User: How does this 63-residue minibinder sit on its target, a dienelactone hydrolase domain-containing protein from Alphaproteobacteria?

Target: MGFAAHLPASGEVMVVGYSSGAIFAEALLSIVPERFAGAVLLRPEPLSSNFRFPGMPAKPILIVAGKHDERRRHDDAAVLTQQLKKAGAVVSLHVVDAGHGWAGRNTDVTLARSCLATVATDQRALLA

Starting design: MEKYTIRKSKDPKNKKLFEEFEDLAKENGFELEDKIDAIFLDVYDENGKKVGKILILDERIKI

Predicted starting complex, target first:
């Protein structure tokens, strides 16, 4: 577990970004975090080594890094995780046994569904 | 038990919404290195009510 599930009942958007799309999602989070209910960042890198995100208290963010990703520094996901946590986000970091993900991983809908099912299922457990 | 259905969005406003996000990024000094495809999905609860929207930002693959 690690990704706080909160359905976007307000009509807010959940953003899922892959590679350059993850970087774009980070840029949007830095500008208009209130427009997003949360984010899934696949194979991301920090916008800069010392980047400061605006406050996003309790915003659920899932990061998925590839253990063998030759396009990323080994600490990129960890640096990004700390930057987002400093802003108040609830960040879940998963490192998977994969590279940048091009070979054998071309189903964007499958990735989105997996991440979204995680987001959708925890609301009932948090009824307190 | 609640189940959610996710379907590709047919909302004609999706393209304009993505363009607005692109403009926001550019206006705030971010440059997009590659063309990024945007896919919008709608989320429905078990009663068929739309309860959310998902924006997928993917890297375009050159073959």
């Amino acid at each position: 577990m690690g990704f706080a599930a909160h359905l976007p009942a307000s009509g807010e958007v959940m953003v899922v970004g892959y590679s350059s799309g993850a970087i774009f999602a980070e840029a949007l989070l830095s500008i208009v975090p209130e427009r997003f209910a949360g984010a899934v960042l696949l194979r991301p890198e920090p916008l800069s080594s010392n980047f400061r995100f605006p406050g996003m208290p309790a915003k659920p963010i899932l990061i998925v890094a590839g253990k063998h990703d030759e396009r990323r520094r080994h600490d990129d996901a960890a640096v990004l995780t700390q930057q987002l946590k400093k802003a108040g986000a609830v960040v879940s970091l998963h490192v998977v046994d994969a590279g940048h993900g091009w070979a054998g991983r071309n189903t964007d809908v499958t990735l989105a569904r997996s991440c979204l099912a995680t987001v959708a299922t925890d609301q009932r457990a948090l009824l307190a | 038990m609640e189940k959610y259905t996710i379907r590709k969005s047919k909302d004609p406003k999706n393209k304009k919404l993505f363009e607005e996000f692109e403009d926001l990024a550019k206006e705030n000094g971010f440059e997009l290195e590659d063309k990024i495809d945007a896919i919008f999905l709608d989320v429905y609860d078990e009663n068929g009510k739309k309860v959310g929207k998902i924006l997928i930002l993917d890297e375009r693959i050159k073959i």

Advisor: The binder's third strand pairs with a target strand, with backbone hydrogen bonds running from binder K53, L55 and loop residue L57 to target M14, V16 and Y18. Its first helix covers a hydrophobic patch including target F24, L28 and I31. All structures and effects on binding here are computed, not measured. Each variant is compared with the incumbent, the best design so far.

User: Classify the L55F plus L57Y variant as affinity-enhancing, affinity-reducing or neutral.

Advisor: Strongly affinity-reducing, by prediction. Binder F55 keeps the leucine's contacts, but Y57 loses target V15, A25 and the hydrogen bond to Y18, and the binder moves. The rings may be too bulky, though neither edit can be singled out.

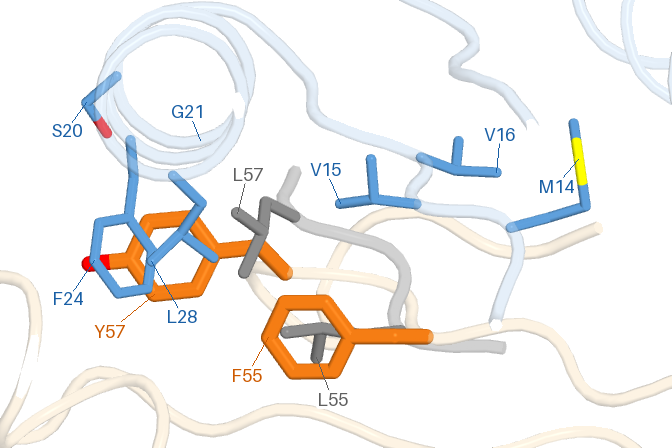
L55F and L57Y near target V15, G21 and F24, with old side chains gray, new ones orange and target residues blue. The close-ups each come from a single predicted structure, whose polar contacts are dashed; only those that persist from model to model count as bonds in the text.

User: Tighter or looser binding after L57S?

Advisor: Looser, in the model. Binder L57 nestles among target V15, G21, F24 and A25, of which serine reaches only G21. It probably leaves a hydrophobic hollow unfilled.

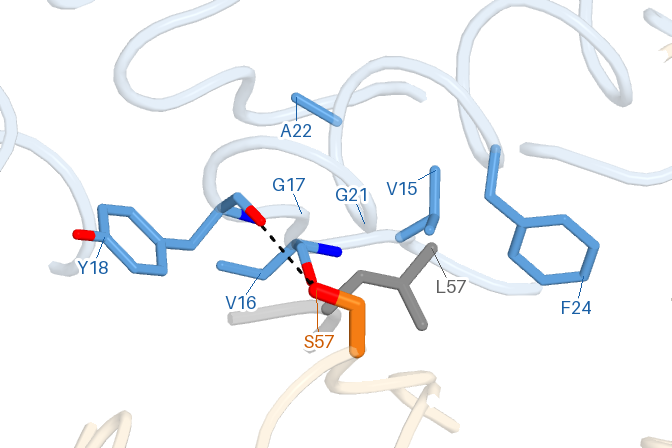
L57S beside target V15, G21 and F24.

User: Is D58E harmful or helpful?

Advisor: Neither, apparently: predicted binding is about the same. This binder loop residue only grazes target Y18, and the longer glutamate adds just a brush with G21.

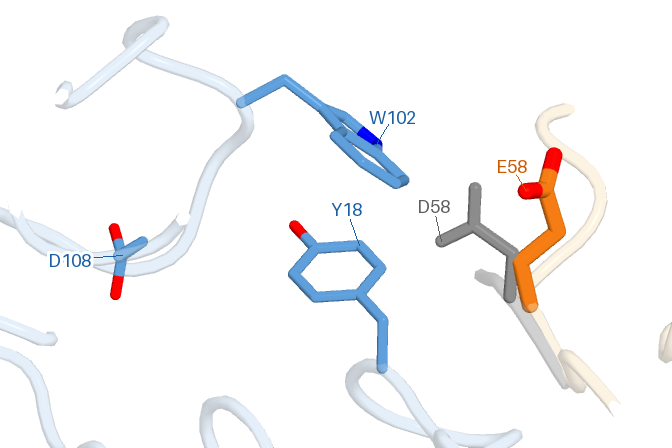
D58E with target Y18, W102 and D108.

User: I'm deciding whether to order N28Q with L55V. Does it bind better or worse than the incumbent?

Advisor: Worse; predicted binding drops. Binder Q28 still meets target I31, and V55 keeps the strand pairing and target V15. Binder E2 leaves target R124, but the contacts don't clearly explain the drop.

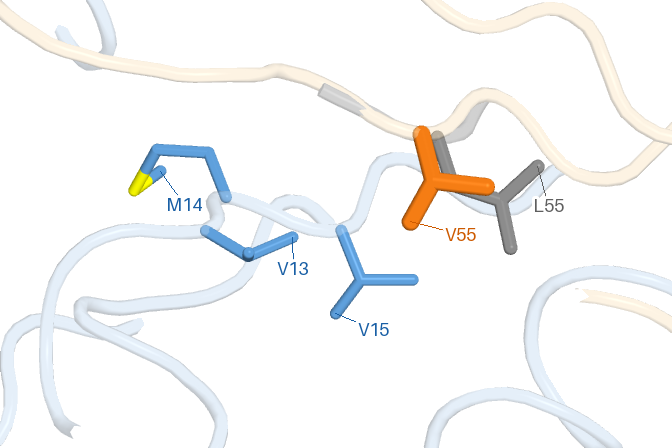
L55V alongside target V13, M14 and V15.

User: Comment on whether F21V with I36K favours or disfavours binding.

Advisor: The pair heavily disfavours predicted binding. In the binder's helix, V21 trades target F36 for F24. In the loop, I36 lay against target S20, G21 and F24, whereas lysine merely skims S20. The binder repositions, and either loss of hydrophobic contact could be responsible.

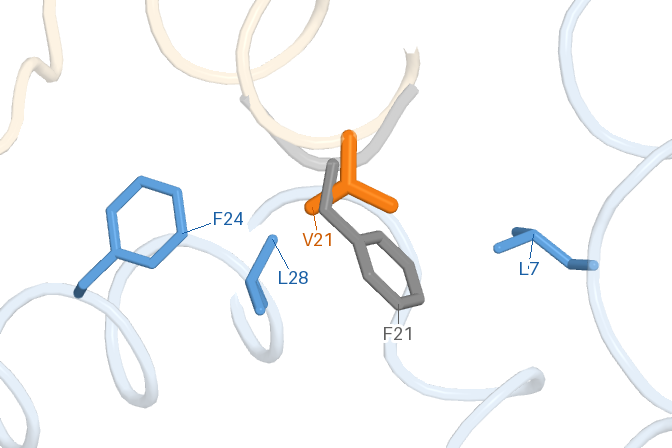
F21V near target L7, F24 and L28, with the old binder laid onto the new pose.

User: Is F21L with K53E likely to make the binder stickier?

Advisor: No, it is expected to be less sticky. Binder L21 holds target L28 but loses F36, while E53 keeps its backbone bond to target M14 and adds V13. The binder settles differently, and the two edits' effects can't be separated.

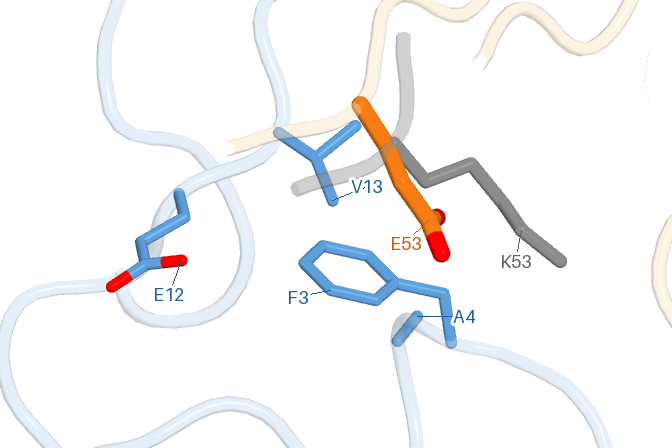
K53E with target F3, E12 and V13.

User: How would you classify L57K's effect on affinity?

Advisor: Sharply affinity-reducing, as modelled. Lysine loses target V15, A25 and Y18, while binder A25 and I36 come away from target F24. Placing a charge in this greasy spot is probably costly.

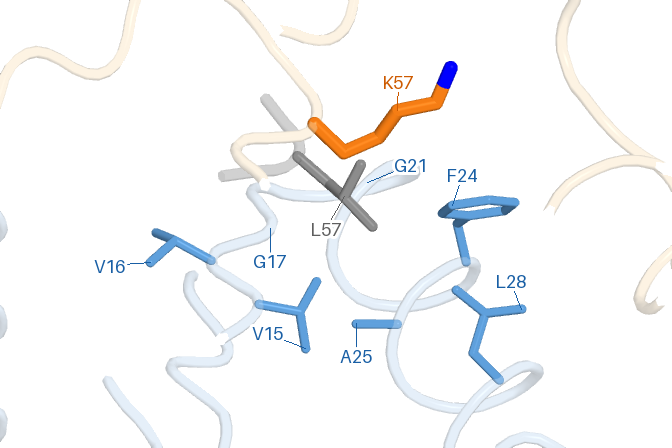
L57K among target V15, G21, F24 and A25.

User: Tighter or looser after I54P?

Advisor: Much looser, by prediction. Proline retains target L116 and adds M14, but neighbouring binder K53 loses its backbone bond to M14. Proline has a constrained backbone and no amide hydrogen, so it plausibly distorts the pairing strand.

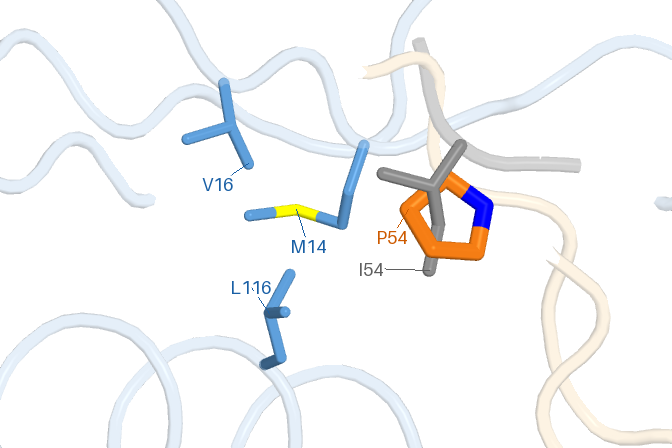
I54P beside target M14, V16 and L116.

User: Does E2R harm or help?

Advisor: Neither, the prediction suggests. Near the binder's N-terminus, E2 rests against target R124, while arginine finds no lasting partner. That contact seems dispensable.

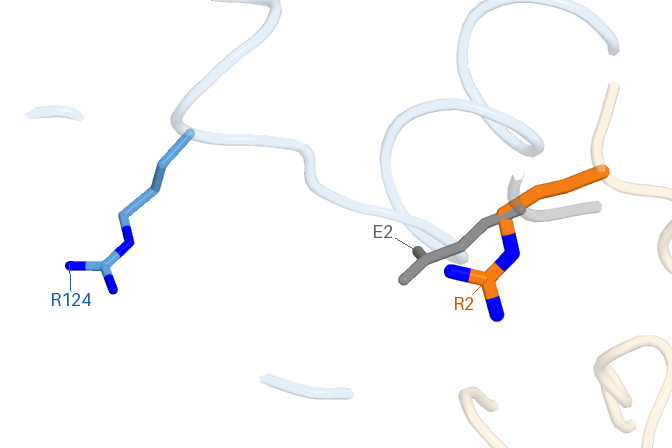
E2R and target R124.

User: If I order L57H, should I expect better or worse binding than the incumbent's?

Advisor: Worse; computed binding falls. Histidine keeps target G21, F24 and the backbone bond to V16, but gives up V15, A25 and Y18 as the binder moves. A flat, polar ring seems a poor substitute for leucine's branched hydrocarbon.

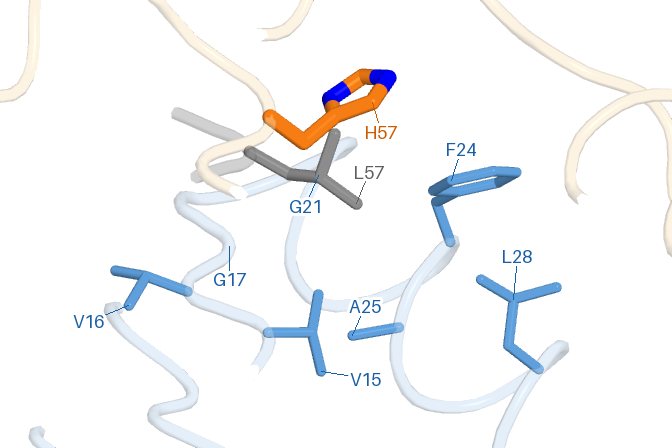
L57H among target V15, G21, F24 and A25.

User: Does F21V alone favour or disfavour binding?

Advisor: It greatly disfavours modelled binding, even without I36K. Valine keeps target L28 but loses F36, touching F3 and F24 instead as the binder resettles. It is probably too short to span the patch as phenylalanine does.

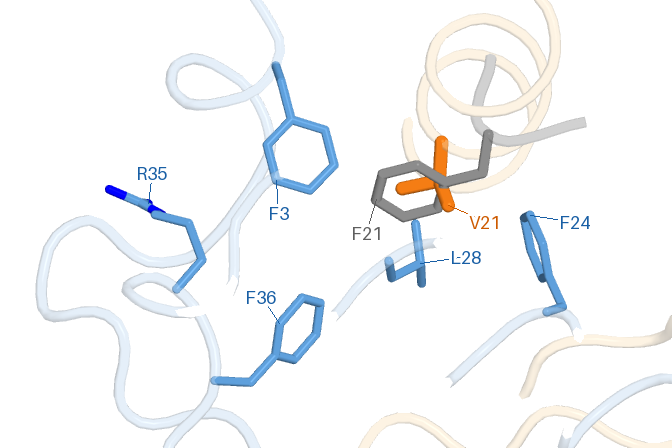
F21V with target F3, F24, L28 and F36.

User: Is F21W likely to make the binder stickier?

Advisor: No, predicted binding is essentially unchanged. Tryptophan preserves target L28 and F36 and adds R35. A large aromatic appears to suit this position, with no evident reward for extra size.

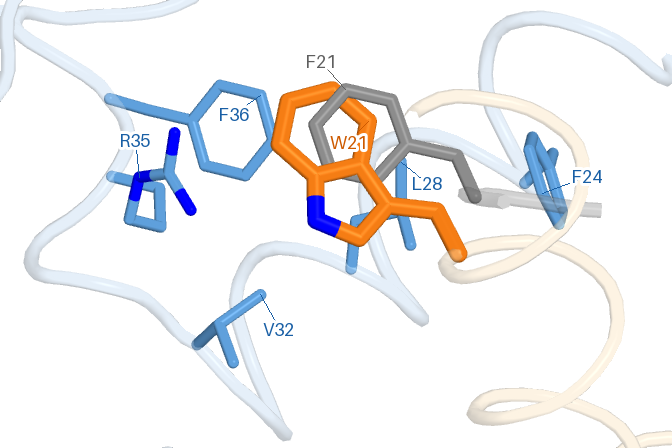
F21W near target L28, R35 and F36.

User: Is F18G affinity-enhancing, affinity-reducing or neutral?

Advisor: Affinity-reducing, by a wide predicted margin. Binder F18 leans on target F24, and glycine removes that aromatic contact entirely. Its flexibility may also weaken the binder's first helix.

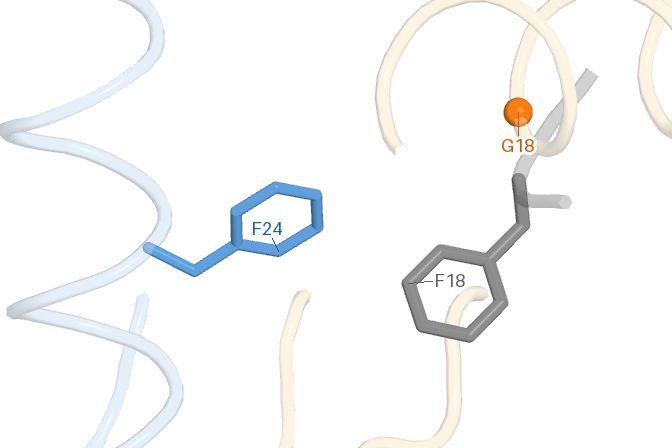
F18G opposite target F24.

User: Tighter or looser with D34E and I63L together?

Advisor: Tighter, in the model, so this variant replaces the starting design as incumbent. At the binder's C-terminus, L63 reaches target L116 where isoleucine had no stable contact; loop position 34 has none before or after. Elsewhere, binder D45 forms a salt bridge with target R124, and binder I56 and D58 meet target V16 and Y18. Some contacts go, including binder L57's backbone bond to Y18. Neither edit can take sole credit.

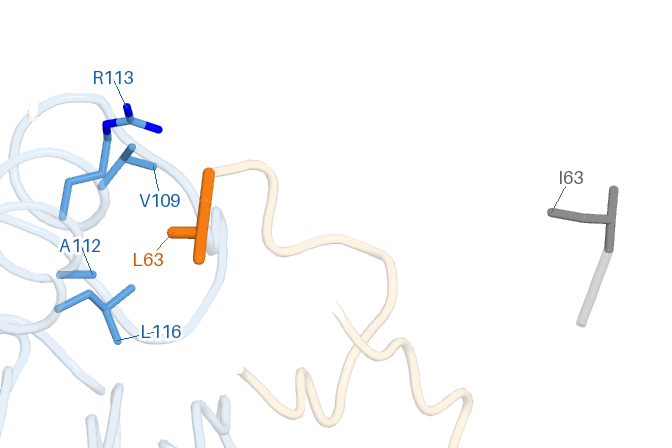
I63L near target R113 and L116, with the old binder laid onto the new pose.

User: Is adding G52L harmful or helpful?

Advisor: Helpful, according to the prediction, and it joins D34E and I63L in the incumbent. Glycine in the binder's third strand made no persistent contact, whereas leucine touches target E12, M14, V119 and A120. It probably fills space between the target's strand and helix.

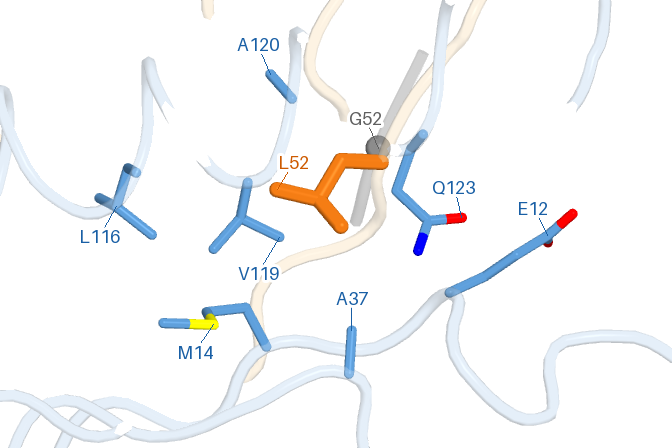
G52L among target E12, M14, V119 and A120.

User: I'm considering ordering E22I with L55M. Better or worse than the incumbent?

Advisor: Neither; predicted binding is about the same, so the incumbent stays. Binder I22 sits more fully against target F24 than glutamate did, and M55 adds target F36 while keeping V15 and the strand pairing. Binder K53 and I56 lose target V13 and V16, perhaps cancelling those gains.

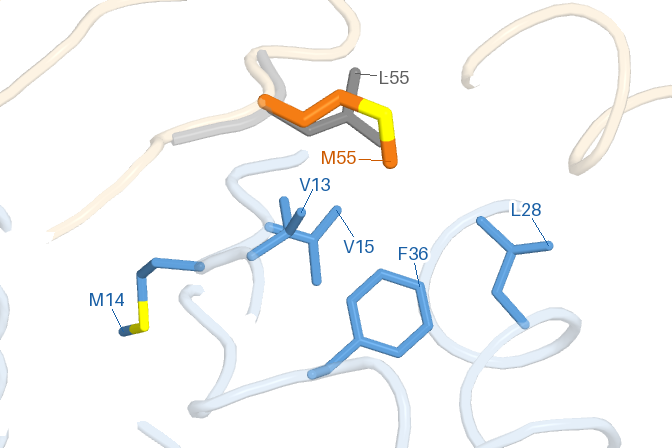
L55M beside target V15, L28 and F36.

User: Which design comes out best, and what does this target want?

Advisor: The design carrying D34E, G52L and I63L is predicted to bind far better than the start, with a confidently modelled interface.

Final design: MEKYTIRKSKDPKNKKLFEEFEDLAKENGFELEEKIDAIFLDVYDENGKKVLKILILDERIKL

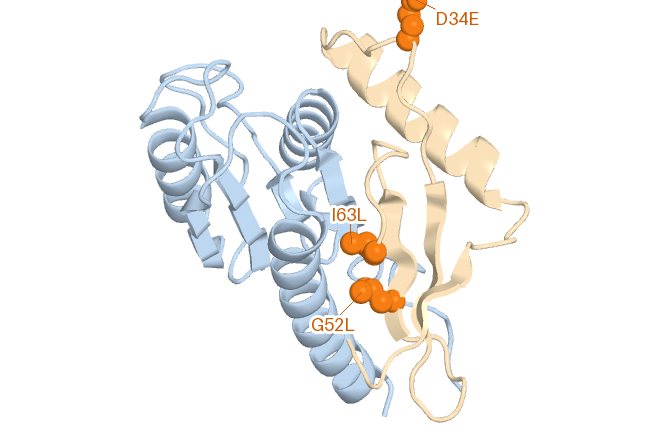
The final complex, with the target pale blue, the binder pale orange and side chains that differ from the start as orange spheres.

The predictions favour a regular binder strand through positions 53 to 55, paired with the target's backbone and flanked by hydrophobic side chains. They prefer leucine at 57 against target V15, F24 and A25, phenylalanine at 18 against target F24, and a large aromatic at 21 spanning target L28 and F36. Leucine at 52 extends the interface along the target helix bearing V119 and A120. Leucine at 63 may help at target L116, though it appears only alongside D34E.

They disfavour proline at 54, glycine at 18, valine at 21, and polar or charged residues at 57. The peripheral edits E2R and D58E make little predicted difference.